Side-chain replacements in a nanobody against a DUF3841 protein

The target is a DUF3841 domain-containing protein from Bacillota, and the sequence used here may represent just one domain of it.

Target sequence: MKEKIRIWTRQDKNILDVLEKEQRYIVKREYIENKLENCAKYYFEVYSWYTMKASEIVPIPNDVKYPIWVSITPDFMLQRTPGTVILELLVDKDLVIVTDTEKWGRVVNLWYVPLSKEDEEEYDKKLNNYGISNCSNAYISGFYPHLKSEIIKSWSRLFDNSYSLSNLKQGTIWEVKKEWVQKVIR

The binder is a 126-residue nanobody. Both chains are numbered sequentially, with no antibody numbering scheme.

Starting nanobody: DVQLVESGGGLVQAGGSLRVSCAASGRTGIINTIGWFRQAPGKEREFVAAINWAFGPTYYADSVKGRFTISRDSAKNTVYLQMNSLKPEDTAVYYCAAGLFPSDDIPTGPDDFNYWGQGTQVTVSS

The predicted pose of the binder on its target:
């Protein structure tokens, strides 16, 4: 018997038309490229890394390249805004990858994911010794390849459930199927 | 927890300029976006501008596009809103807000943001 979990996702209202017509929704590359222009490179680097690692945990369908972000508790559910809907989904728990919100926030900011408060402070001191006040610049600048390598290596801690950096968690799924939708909040 | 502190509000004449700032402190690893909202008396809180500080994209409400510029201090967790060509309808309490947005979706609703400052008054006289 598969254990089910309730999750929530806010999406553009057009998802309803896609689900009605195709019974299934996935994130498409063109949405990302149109919004981010010169910065799309870093989104694709981060999401390529995430997709590679996360697919080792939950197998990715052949036509999926990007995750769909979900809330895993009602108290952290995003609020509806004009032009969007919130879908309440009931899915197999094994399809949901859960991560620490602060760990993910650091990954998506191109920051180091520390092992502890002390580790964070030591890494901050290292950056200050290089004259770097914005950790993202260690990744972006091209002048600090060993720092960039340390930062990317630290991102694997996103999937290390032996410790947390925050009390907050979120999830990802690879797709939304129409049969998973329990409620549409307009 | 994340704490946001606004500063720089005040009284300015129409056509003038003002710069407000938002300093973020605490657990800033749980945010990647800082935005500005404003609320005039009797109106709903409305989106003004937002910035993602890792990738640098900025977003503006149509009513302020071309007049307001959002930016960040590369050395700090501080975001600025430079407001030029101010009009009396820009009079409002300006709130700093922060959240974590892992997708390319641009959050424009006040309920999308988890952390809020206390607000700073901007008054534009004719």
């Amino acid at each position: 018997m598969k254990e089910k979990i309730r999750i929530w996702t806010r999406q553009d209202k057009n998802i309803l038309d896609v689900l009605e017509k195709e019974q299934r929704y996935i994130v498409k590359r063109e949405y990302i490229e149109n919004k981010l222009e010169n910065c799309a490179k870093y989104y694709f680097e981060v999401y390529s890394w995430y997709t590679m690692k996360a697919s080792e945990i939950v197998p990715i369908p052949n036509d999926v390249k990007y995750p769909i972000w979900v809330s895993i508790t009602p108290d952290f559910m995003l609020q509806r805004t004009p032009g969007t809907v919130i879908l309440e989904l009931l899915v197999d728990k094994d399809l949901v990858i859960v991560t620490d919100t602060e760990k993910w926030g650091r990954v998506v900011n191109l920051w180091y994911v520390p092992l502890s408060k002390e580790d964070e402070e030591e890494y901050d001191k290292k950056l200050n010794n290089y004259g770097i006040s914005n950790c993202s610049n260690a990744y972006i600048s091209g002048f600090y390849p060993h720092l960039k390598s340390e930062i990317i290596k630290s991102w694997s801690r996103l999937f290390d459930n032996s410790y947390s950096l925050s009390n907050l968690k979120q999830g990802t799924i690879w797709e939304v199927k129409k049969e998973w939708v329990q409620k549409v909040i307009r | 927890d994340v704490q946001l502190v606004e500063s720089g509000g005040g009284l300015v004449q129409a056509g003038g300029s003002l710069r407000v700032s938002c300093a973020a402190s605490g657990r800033t690893g749980i945010i990647n976006t800082i935005g500005w909202f404003r609320q005039a008396p009797g109106k709903e809180r409305e989106f003004v501008a937002a910035i993602n500080w890792a990738f640098g994209p900025t977003y503006y409400a149509d009513s302020v596009k071309g007049r307001f510029t959002i930016s960040r201090d590369s050395a700090k967790n501080t975001v600025y809103l430079q407001m030029n060509s101010l009009k009396p309808e820009d009079t409002a309490v300006y709130y700093c807000a922060a959240g974590l947005f892992p997708s390319d979706d641009i959050p424009t609703g006040p309920d999308d943001f988890n952390y809020w400052g206390q607000g700073t008054q901007v008054t534009v006289s004719s």

The site spans helices, strands and loops. The binder's CDR1 lies by target E102 and N109, CDR2 by target C39, Y42 and L110, and CDR3 by target R10, W69 and W104. All structures and binding effects here are computational estimates that experiments would have to confirm. Each mutant is made from, and compared with, the best design so far, called the baseline.

With L100H in CDR3, predicted affinity falls sharply. The leucine packs against target T101 and G105, whereas the histidine mutant cannot be placed reliably on the target. A polar ring may be a poor substitute for an aliphatic side chain against this helix.

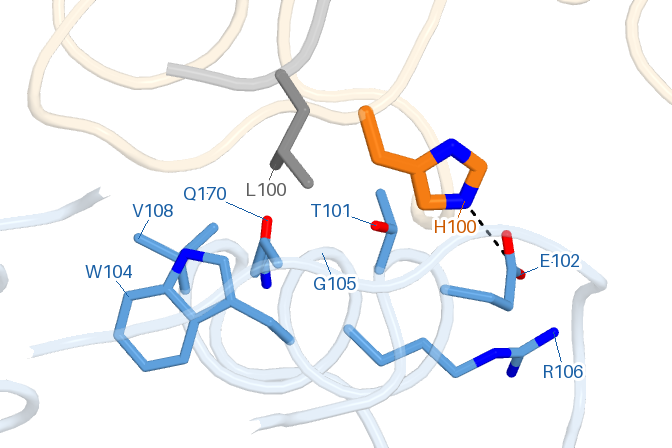
L100H near target T101, W104 and G105, with the old side chain gray, the new one orange and target residues blue. Here and below, any dashes link polar atoms that lie close in one sampled model; the text follows the consensus of the predictions, so the two can differ.

F55G+P102K is much less likely to bind, by the model. In the baseline, F55 of CDR2 rests on target Y42 and L110, and P102 of CDR3 on target W69 and W104. The mutant has no dependable bound structure. Removing a ring and putting a charge among tryptophans could each be costly, but their effects cannot be separated.

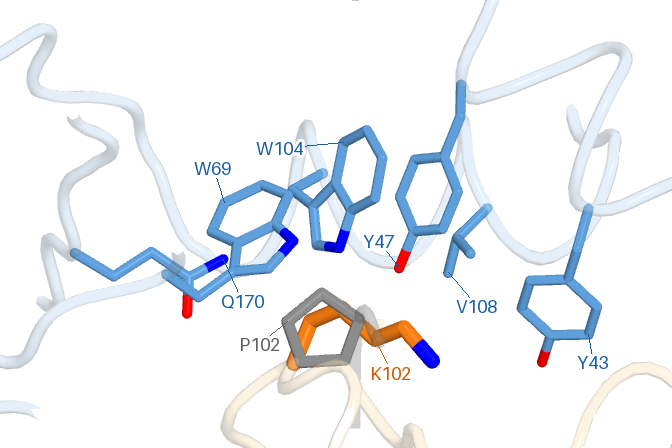
P102K with target W69, W104 and V108.

T28W+L100S lowers predicted affinity steeply, and its binding position is uncertain. T28 of CDR1 only grazes target W111, while serine is too short to reproduce the packing of binder L100. Loss of that leucine would fit the L100H result, although the bulky tryptophan may contribute.

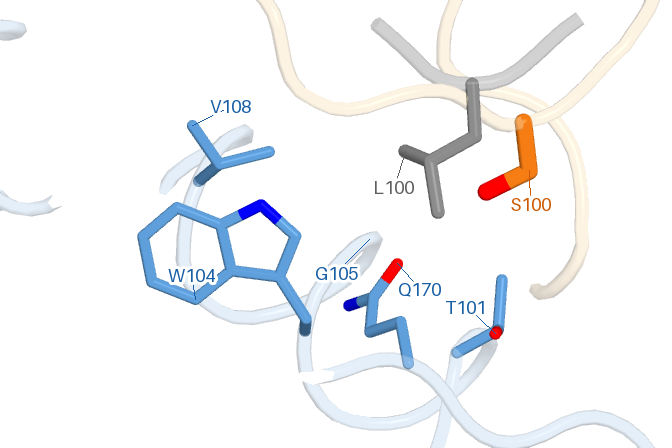
L100S with target T101, W104 and G105.

For G29A in CDR1, predicted affinity falls. The glycine lightly touches target T101, E102, G105, R106 and W111, and the alanine packs on W111. This added packing does not explain the decline.

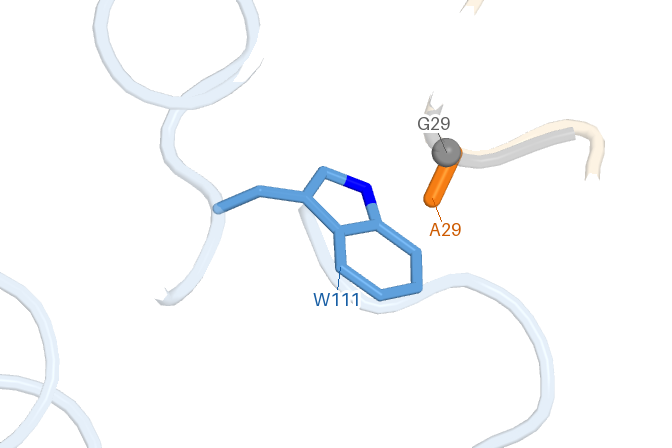
G29A beside target W111, with the old binder laid onto the new pose.

D112Q in CDR3 makes binding less likely, by the model. The aspartate forms a salt bridge with target R10, but neutral glutamine only brushes R10 and target Q79. Binder D104 gains contact with target Y43, apparently too little to make up for the lost charge pair.

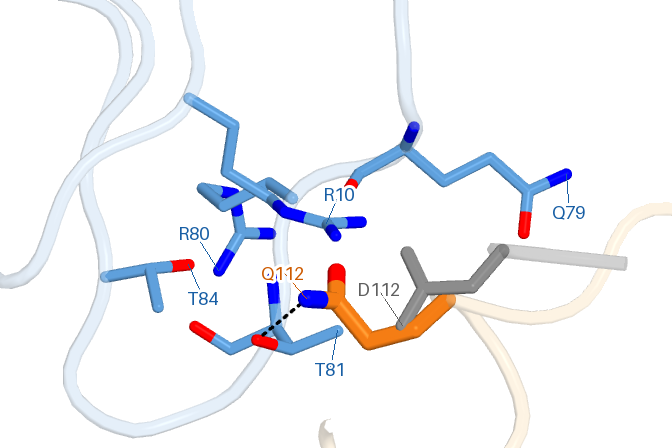
D112Q with target R10 and Q79.

G29N+D104V brings a large fall in predicted affinity. It enlarges the CDR1 glycine and removes a charge from CDR3, where D104 makes a backbone hydrogen bond to target K35. No trustworthy complex emerges, and either replacement could be responsible.

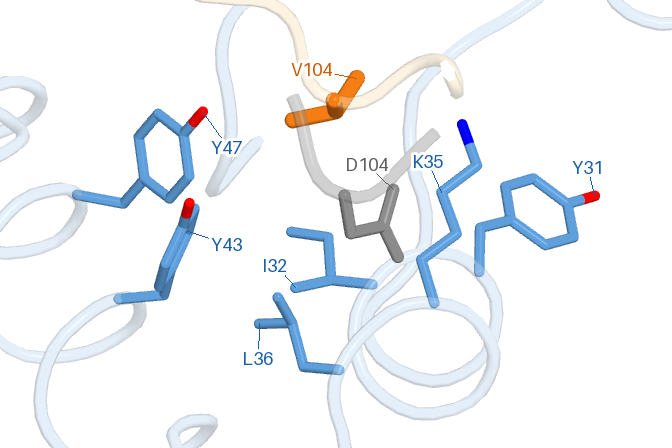
D104V with target K35, L36 and Y43.

By the model, S103K in CDR3 is far less likely to bind. The serine sits at the edge of contact with target Y43, Y47 and W69, and the lysine mutant has no convincing placement. A long, positive side chain may be crowded here, or repelled by nearby target R10.

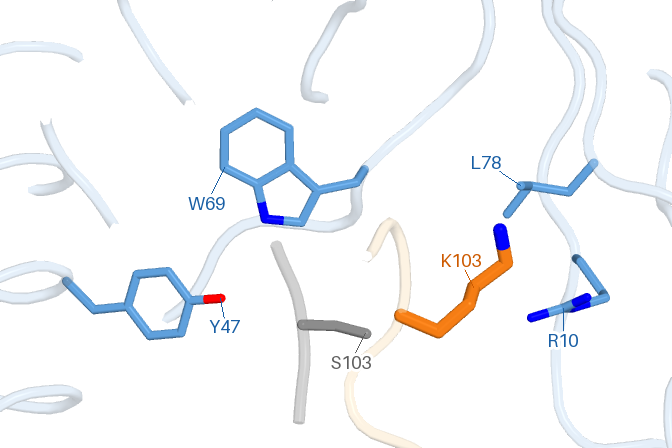
S103K laid onto the earlier design's pose, with target R10, Y47 and W69.

Predicted affinity drops heavily for G29N+S103G. Both original binder residues make only slight contacts, yet the mutant finds no reliable pose. Asparagine at 29 is shared with G29N+D104V and may fit poorly, though it is never tested alone. Glycine at 103 could also loosen CDR3.

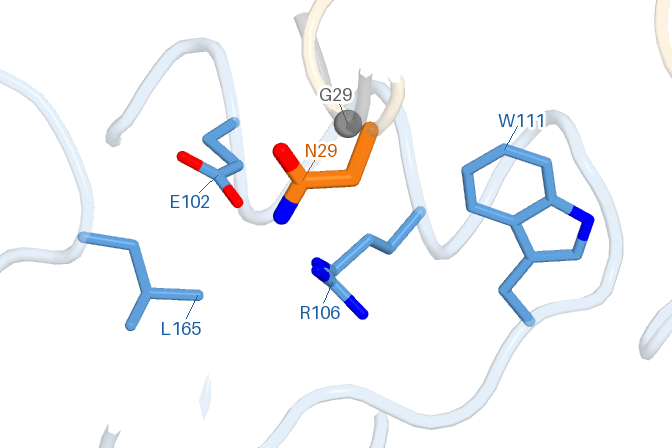
G29N laid onto the earlier design's pose, with target E102, R106 and W111.

With I30L+N52P, predicted affinity rises. In CDR1, isoleucine packs on target E102, while leucine reaches both E102 and T101. In CDR2, proline gives up the asparagine's faint contact with target Y43 and makes no lasting contact itself. Binder P57 now packs on target K35, and framework S74 hydrogen-bonds to target N134. Broader packing or a stiffer CDR2 could account for the gain, and the pair becomes the baseline.

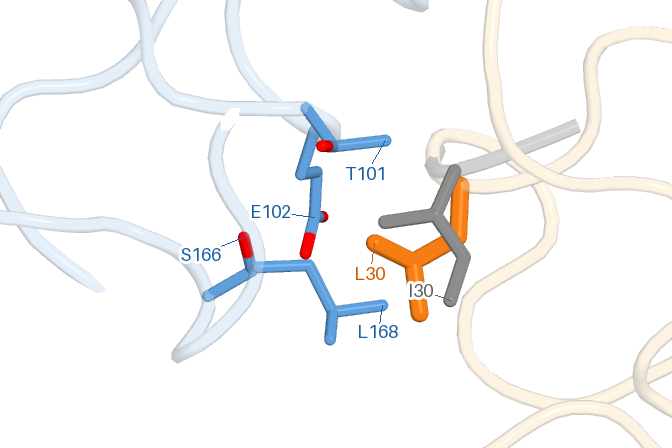
I30L with target T101, E102 and L168.

P57F in CDR2 is much less likely to bind, according to the model. Proline lies against target K35, and with phenylalanine the complex is no longer well defined. The larger ring may not fit, or the loop may need proline's restricted backbone.

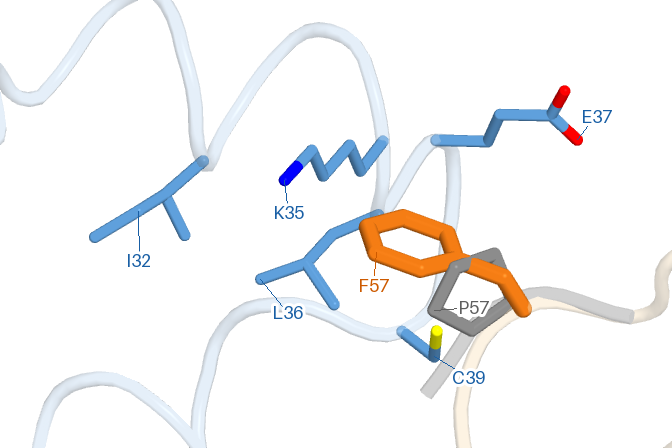
P57F laid onto the earlier design's pose, with target K35, L36 and C39.

G29A, now made on the I30L+N52P baseline, raises predicted affinity greatly and is kept. In place of glycine's glancing contacts, the methyl group packs on target E102 as well as W111. Binder F55 gains target Y43, binder P57 gains target I32, and binder D104 exchanges its backbone hydrogen bond to target K35 for a salt bridge with target R29. Binder R27 loses packing on target S166. The same replacement thus has opposite effects in two backgrounds, perhaps because the intervening pair changes how the loops sit.

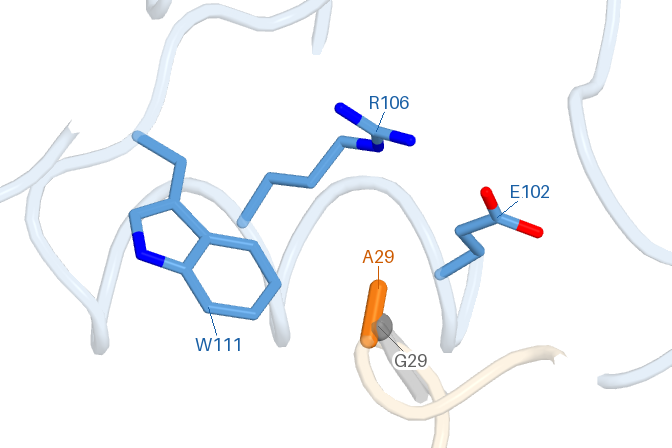
G29A with target E102, R106 and W111.

R27Y+S103W causes a steep fall in predicted affinity. R27 of CDR1 forms a salt bridge with target E102 and a hydrogen bond to the backbone of target L165, and tyrosine keeps neither. The tryptophan packs on target L78, where serine hardly reaches. However, binder F101 moves from target F76 and L168 to V70 and S71, and binder D104 loses packing on target Q11. Both the missing arginine and a disturbed CDR3 are plausible causes.

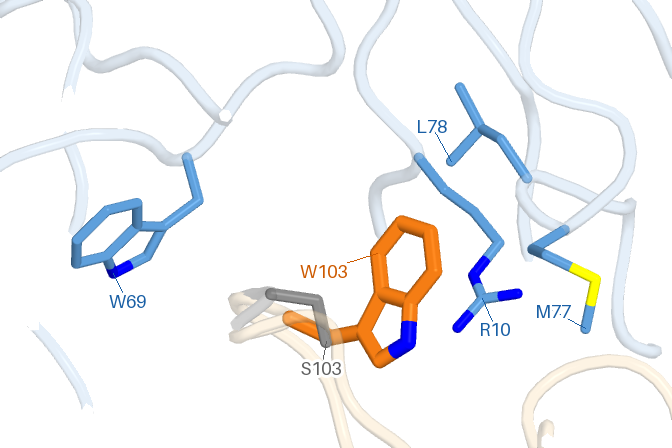
S103W with target R10, W69 and L78.

The model makes L30V+D105G far less likely to bind. Valine keeps the leucine's contacts with target T101 and E102, but glycine in CDR3 loses the aspartate's salt bridge to target R10 and only skims target K35. The binder shifts, gaining some CDR2 contacts and losing others, while its R27 lets go of the target L165 backbone. The lost link to R10 is a likely contributor, although valine is not tested alone.

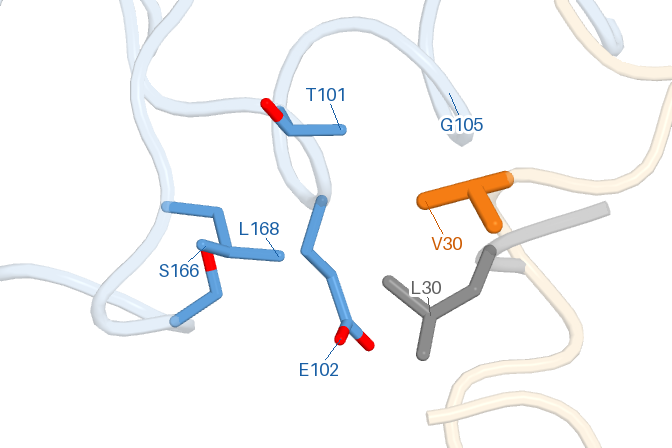
L30V with target T101, E102 and G105.

Predicted affinity rises with T28I+D105T, which becomes the baseline. Isoleucine turns a marginal contact with target W111 into hydrophobic packing. Threonine at 105 trades the salt bridge for a hydrogen bond to target R10 and also packs on target Q11 and T84. Either may supply the gain, but the pair suggests that position 105 can do without a charge if it still engages R10.

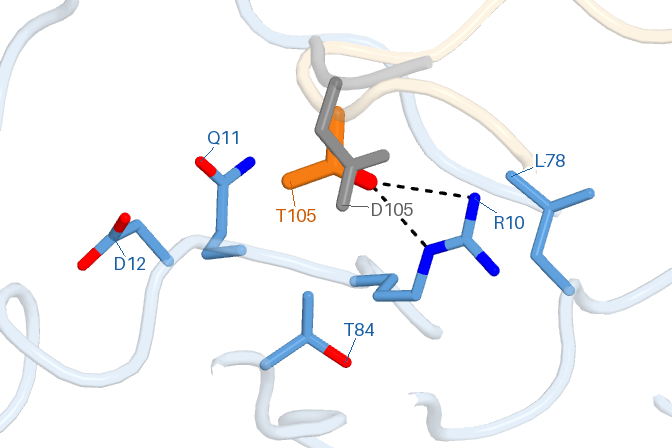
D105T with target R10, Q11 and T84.

Under P102Y in CDR3, predicted affinity falls. Proline packs on target W69, W104 and Q170. Tyrosine keeps both tryptophans, adds target V108 and makes a backbone hydrogen bond to Q170. Binder F101 also gains Q170, while binder F55 loses target C39. These contacts do not readily explain the decline, which may reflect the loss of proline's rigidity.

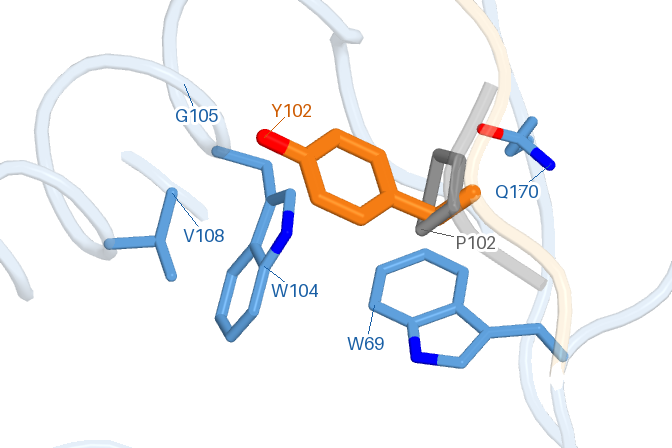
P102Y with target W69, W104, V108 and Q170.

The best design overall is T28I+G29A+I30L+N52P+D105T. Its predicted affinity is far above that of the start, and its interface is modelled with confidence.

Final nanobody: DVQLVESGGGLVQAGGSLRVSCAASGRIALINTIGWFRQAPGKEREFVAAIPWAFGPTYYADSVKGRFTISRDSAKNTVYLQMNSLKPEDTAVYYCAAGLFPSDTIPTGPDDFNYWGQGTQVTVSS

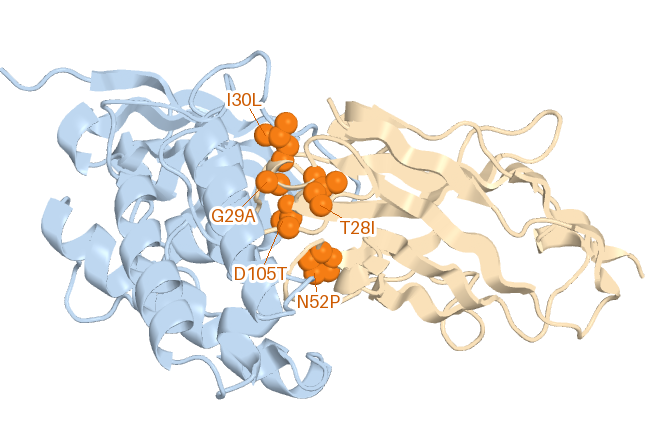
The final complex, with the target pale blue, the binder pale orange and side chains that differ from the start as orange spheres.

For this target, the predictions favor a CDR1 with arginine at 27 to pair with target E102, followed by aliphatic residues against target W111, E102 and T101: isoleucine at 28, alanine at 29 and leucine at 30. The alanine is favored only in the I30L+N52P background. In CDR2, they favor keeping aromatic F55 against target C39, Y42, Y43 and L110, and compact P57 against target K35.

In CDR3, the favored design retains L100, sets F101 against target F76 and L168, and keeps P102 against target W69 and W104. Binder D104 and D112 supply negative charges for target R29 and R10 respectively, while binder T105 hydrogen-bonds to R10. The predictions argue against a polar residue at binder position 100, large rings at 57 or 102, lysine at 103 and neutralizing 112. Asparagine at 29, glycine at 55 or 105, and tryptophan at 28 or 103 also merit caution, though they are tested only in pairs.